A sheet rich in glycine poses an awkward chemical problem: with so few side chains to grip, a binder must find its hold on exposed backbone and the scattered residues around it. That was the surface facing a nanobody on the heat shock protein HslJ from Taibaiella. All structures and effects on binding described here came from computation, not laboratory measurement.

Target sequence: MRYLLVLSLFALASCSATRQTGKSADTAAKASLKGTVWTLSRIPGTEMEKTRKPVTILLSDTSARYGGYGGCNGYGGDYVLNGDSLKLGEVLATMMACKPGSHTENNFFKALRETNMYQISGDKLLLKNGNTTLAELTRSKKD

Starting nanobody: DVQLVESGGGLVQPGGSLRLSCAASESLDNLILVAWYRQGPGEQRELVAVIFIMGVTTYADSVKGRFTISRDNAKNMVYLLMSNLRPEDTAVYYCNRRKKSPWGQGTQVTVSS

Numbering ran sequentially along each chain, without an antibody scheme. The binder's CDR2 lay across the target's glycine-rich strands and reached the loop holding Thr94, while CDR1 approached the target's Arg65. Each variant was compared with the baseline, the best design up to that point.

The first mutation, N30Y, replaced a CDR1 asparagine that grazed the target's Arg65. The variant was predicted to bind about as well as the baseline. Tyr30 made a backbone hydrogen bond to Arg65, an interaction that needs no aromatic ring, and the mutation was set aside.

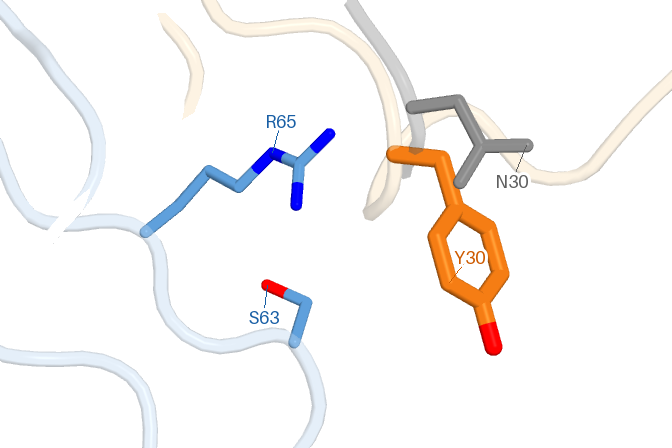
N30Y near the target's Ser63 and Arg65, with the old side chain gray, the new one orange and target residues blue. Here and below, any dashes link polar atoms that lie close in one sampled model; the text follows the consensus of the predictions, so the two can differ.

F52L changed a CDR2 ring resting on the target's Gly74, Tyr75, Ala93 and Thr94. Predicted engagement was severely impaired, and no reliable pose emerged. A flat ring can cover the backbone that glycine leaves bare, which branched leucine presumably did less well.

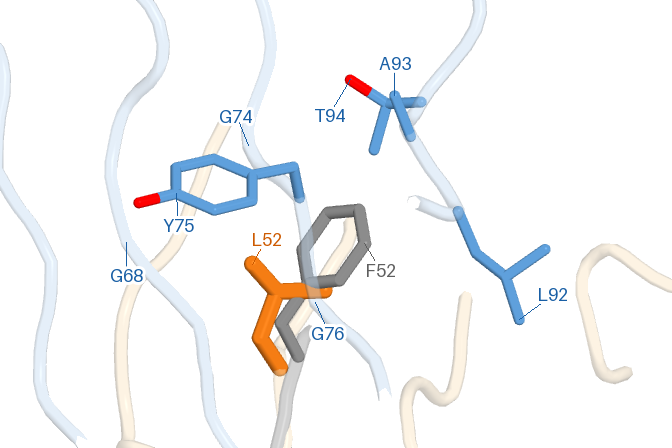
F52L among the target's Gly74, Tyr75, Ala93 and Thr94.

Next door, I53F replaced an isoleucine lying against the target's Arg65. This binder was predicted to outbind the baseline, and it became the new one. Phe53 reached Ser60 and Tyr66 as well as Arg65, although neighbouring binder residues lost contacts with Leu58, Tyr69 and Ala93. The broader ring probably suited the arginine's long chain and flat tip.

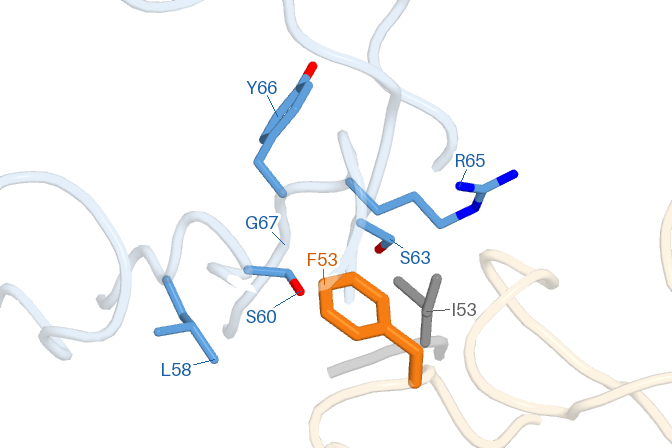
I53F beside the target's Ser60, Arg65 and Tyr66.

F53Y added a hydroxyl to that ring, where it met the target's Ser60, Arg65 and Tyr66. Computed affinity fell steeply, and the binder could not be placed with confidence. The hydroxyl may have been too bulky or too costly to strip of water.

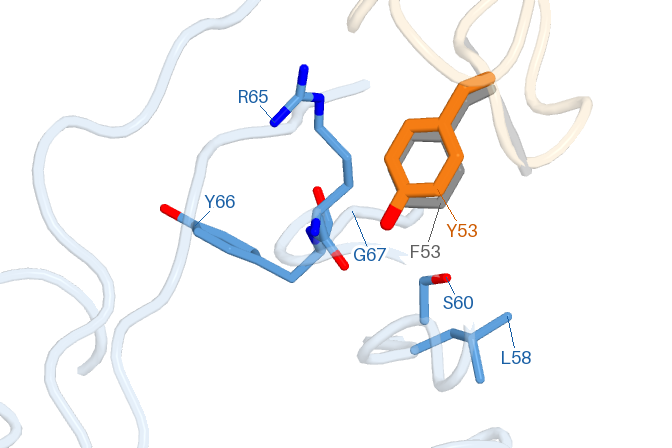
F53Y with the target's Ser60, Arg65 and Tyr66.

In CDR3, R98Y replaced an arginine that leaned on the target's Leu92. The modelled variant was about as good a binder as the baseline. Tyr98 hydrogen-bonded to the backbone of Ala93, perhaps trading one modest contact for another, and was not kept.

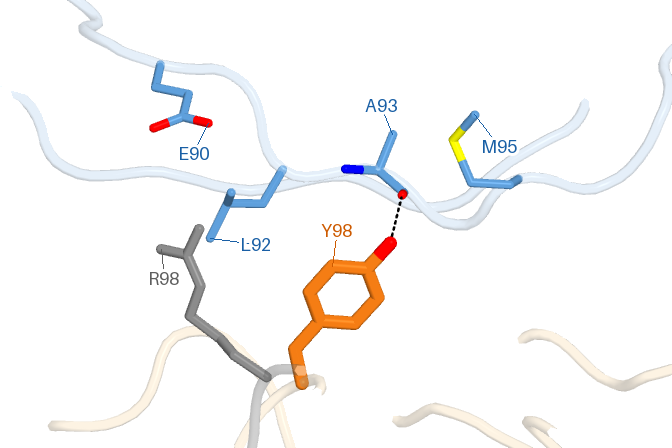
R98Y near the target's Leu92 and Ala93.

F53H put an imidazole where phenylalanine touched the target's Ser60, Arg65 and Tyr66. Engagement was predicted to suffer badly, with no trustworthy pose. Aromaticity alone seemed insufficient when the ring was smaller and more polar.

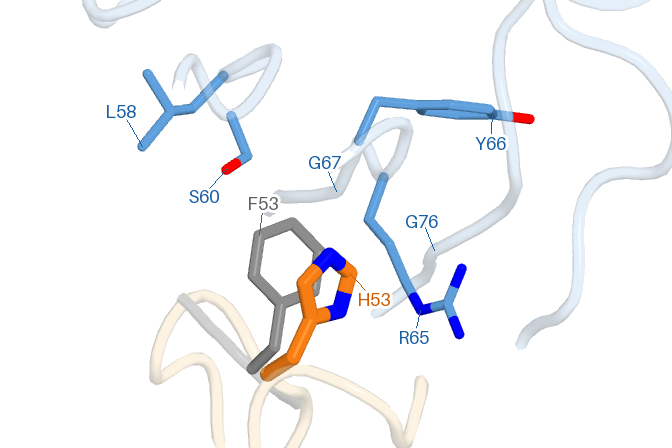
F53H beside the target's Ser60, Arg65 and Tyr66.

L31A+F53L shortened a leucine that skimmed the target's Arg65 and removed the ring spanning Ser60, Arg65 and Tyr66. The pair was computed to underperform the baseline by a wide margin. Ala31 held no lasting contact and Leu53 kept only Tyr66, while the binder's Met54 picked up Val37 and Leu58, and its Val56 regained Tyr69. Lost packing around Arg65 was a plausible cause, but the two mutations could not be separated here.

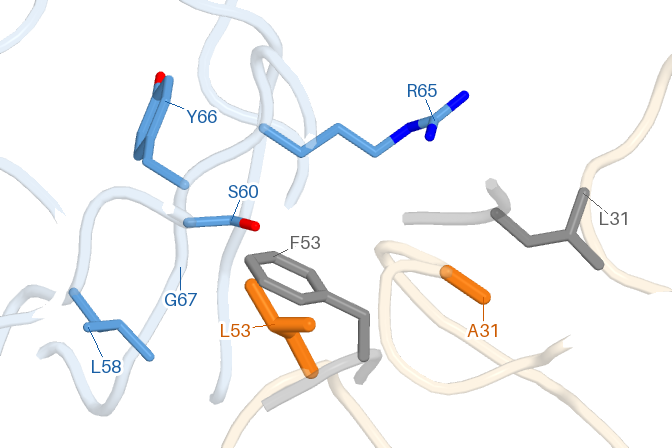
L31A+F53L with the target's Ser60, Arg65 and Tyr66.

T58M lengthened a CDR2 threonine that touched the target's Asn73 and Thr94. Predicted affinity improved, and the mutation joined the baseline. Met58 kept both contacts and added Met96, likely because a flexible, nonpolar chain could stretch to the target's own methionine.

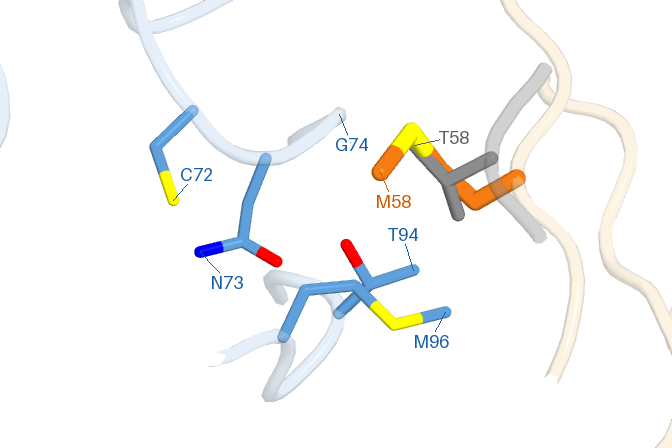
T58M near the target's Asn73, Thr94 and Met96.

V56W enlarged a valine sitting on the target's Gly68. The variant was predicted to be a far weaker binder. Trp56 lay against Tyr69 instead, and the binder's Asp29 lost its backbone hydrogen bond to Ser63. That distant loss suggested the bulky indole had disturbed the overall fit.

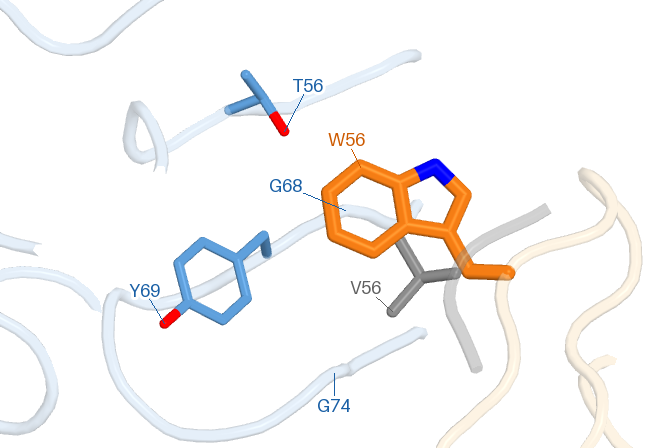
V56W beside the target's Gly68 and Tyr69.

K99F replaced a CDR3 lysine with no consistent target contact. Modelled engagement was enhanced, and this variant became the baseline. Phe99 settled on the target's Leu92, Ala93 and Thr94, probably covering nonpolar loop surface that the charged lysine had left unused.

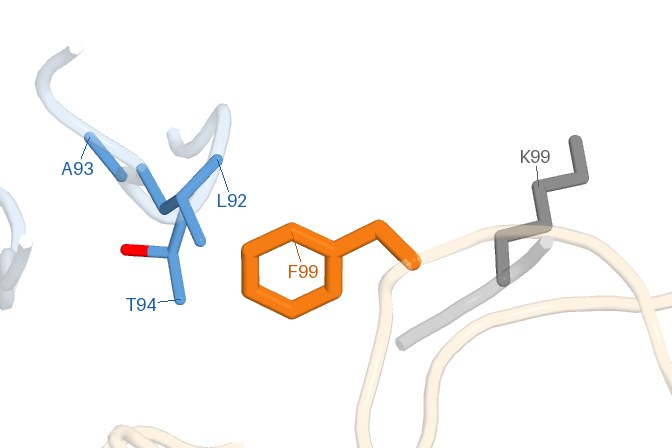
K99F at the target's Leu92, Ala93 and Thr94.

N30Y was then tried on this baseline, where Asn30 already made a backbone hydrogen bond to the target's Arg65. The variant roughly matched the baseline in predicted binding. Tyr30 simply retained the bond, so Asn30 stayed.

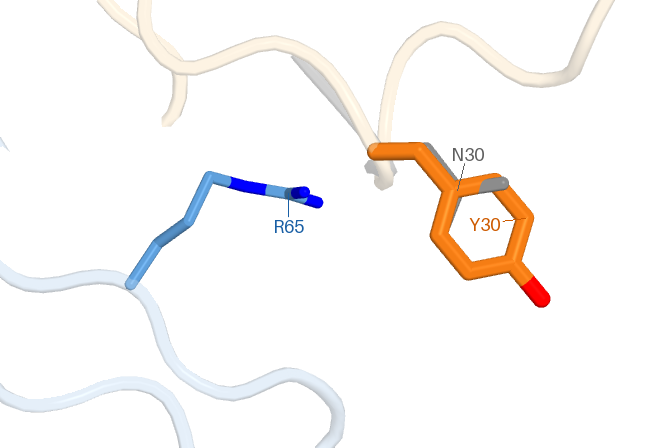
N30Y next to the target's Arg65.

V50T+F99S made two binder positions polar: the valine touching the target's Thr94 and the ring covering Leu92 through Thr94. Computed affinity declined. Thr50 still touched Thr94, but Ser99 had no stable partner, and the binder's Arg98 moved onto Leu92. Losing the ring was the likelier cause, though a cost from Thr50 could not be excluded.

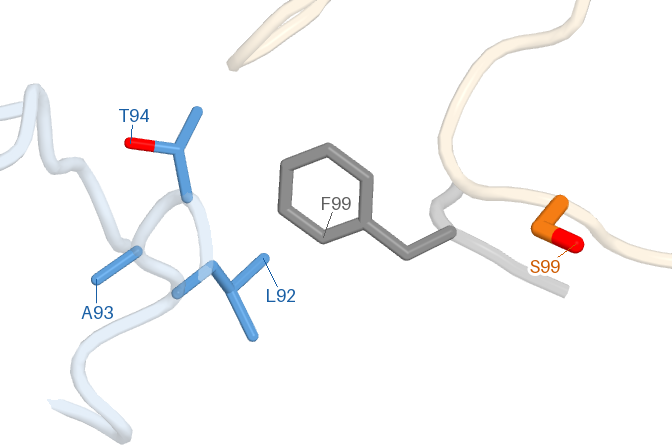
F99S by the target's Leu92, Ala93 and Thr94.

N30Y+R98N changed the asparagine bonded through backbone to the target's Arg65 and an arginine that now lacked steady contact. The variant was predicted to be the stronger binder, and both mutations were carried forward. Tyr30 preserved the hydrogen bond, Asn98 rested on Leu92, and the binder's Lys100 formed a salt bridge with Glu90. Since N30Y alone had been neutral, the gain may have come from R98N or from the combination; R98N was never tested alone.

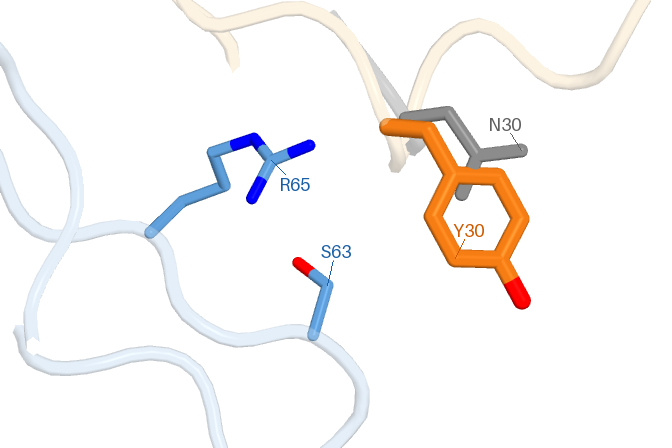
N30Y with the target's Ser63 and Arg65.

D29E+F99Q altered the aspartate with a backbone hydrogen bond to the target's Ser63 and the ring on Leu92 through Thr94. Predicted engagement was impaired. Glu29 only brushed Thr62, Ser63 and Arg65, Gln99 found no lasting contact, and the Lys100 salt bridge disappeared. Both positions gave up interactions, so either could have been responsible.

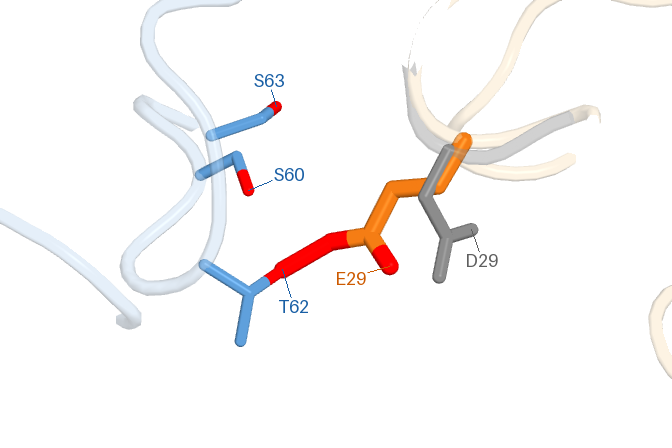
D29E near the target's Ser60, Thr62 and Ser63.

L31H+F53Y changed the leucine at the edge of the target's Arg65 and the ring against Ser60, Arg65 and Tyr66. This binder fell far short of the baseline in predicted strength. His31 still only grazed Arg65, while Tyr53 touched and hydrogen-bonded to Ser60. The pose shifted, breaking the binder's contacts from Asp29 to Ser63, Ile32 to Leu92 and Phe52 to Gly76. Given the earlier F53Y result, the hydroxyl probably won its hydrogen bond at the expense of the wider fit.

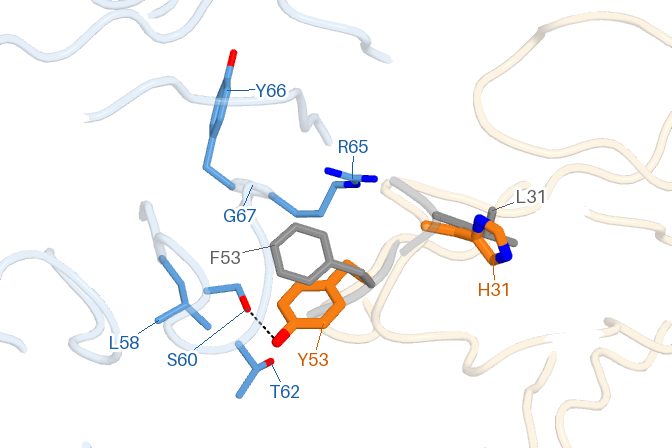
L31H+F53Y among the target's Ser60, Arg65 and Tyr66.

N98D put a negative charge on the residue resting against the target's Leu92. Computed affinity was essentially unchanged, and Asn98 was retained. Asp98 touched Leu92 only lightly, and the bridge from the binder's Lys100 to Glu90 was lost, suggesting that neither contact contributed much.

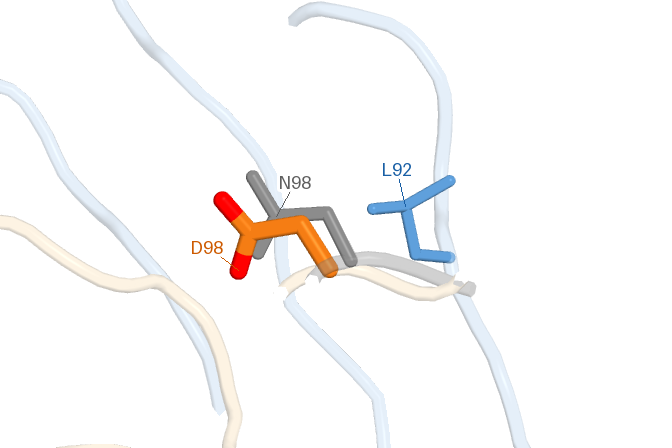
N98D beside the target's Leu92.

F53L, now on its own, removed the ring from the target's Ser60, Arg65 and Tyr66. The variant was modelled as a much weaker binder. Leu53 kept only Arg65. The binder's Phe52 gained Ala93 and Met54 gained Leu58, but Phe52 lost Gly76, Met58 lost Gly74 and Phe99 lost Leu92. Leucine was nonpolar too, so shape apparently mattered as much as hydrophobicity.

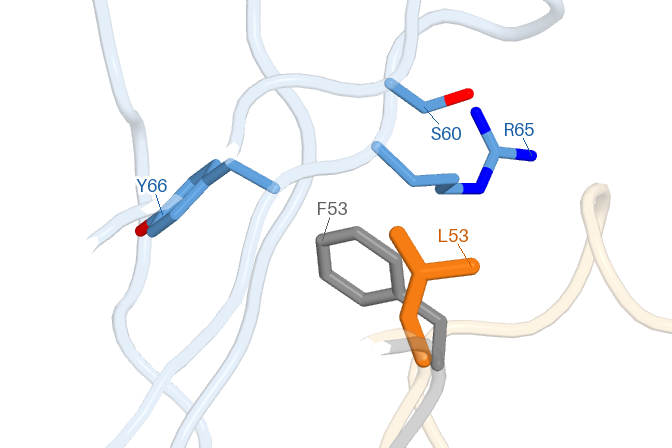
F53L at the target's Ser60, Arg65 and Tyr66, with the old binder laid onto the new pose.

F52L+M58T shrank the ring over the target's Gly74, Tyr75, Gly76 and Thr94, and the methionine touching Asn73, Gly74, Thr94 and Met96. Predicted engagement was greatly impaired. Leu52 retained just Gly74 and Tyr75, and Thr58 just Thr94. Earlier single mutations had favored the larger residue at each position, so both losses likely counted.

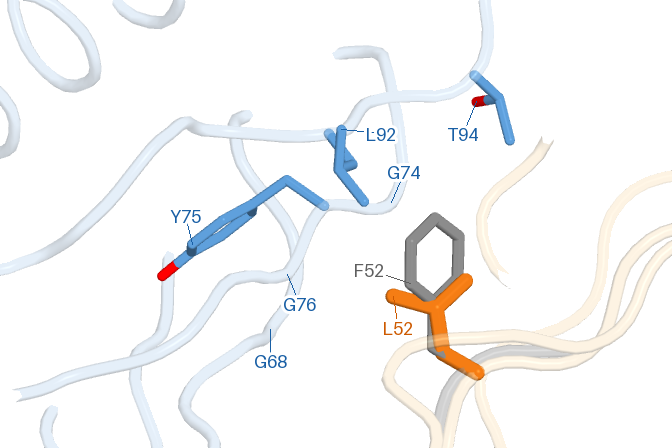
F52L with the target's Gly74, Tyr75, Gly76 and Thr94.

The best design overall was therefore N30Y+I53F+T58M+R98N+K99F. It was predicted to bind far better than the starting nanobody, with a confidently modelled interface.

Final nanobody: DVQLVESGGGLVQPGGSLRLSCAASESLDYLILVAWYRQGPGEQRELVAVIFFMGVTMYADSVKGRFTISRDNAKNMVYLLMSNLRPEDTAVYYCNRNFKSPWGQGTQVTVSS

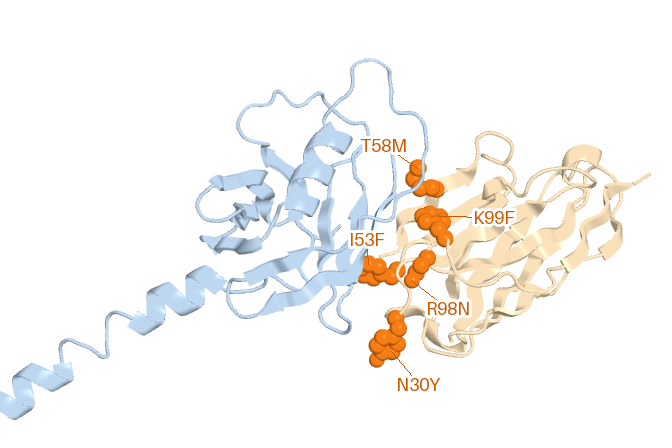
The final complex, with the target pale blue, the binder pale orange and side chains that differ from the start as orange spheres.

For this target, the predictions favored well-shaped nonpolar side chains at four binder positions. Phe52 covered the strand from the target's Gly74 to Gly76, Phe53 lay against Ser60, Arg65 and Tyr66, Met58 reached Met96, and Phe99 covered Leu92 through Thr94. Binder positions 30 and 98 were more forgiving, and the salt bridge to the target's Glu90 appeared dispensable. The predictions argued against leucine at binder position 52, leucine, histidine or tyrosine at 53, tryptophan in place of the compact Val56 and, less conclusively, polar side chains at 99. An added hydrogen bond was never enough by itself; the clearest predicted gains came from extending nonpolar packing without upsetting the pose.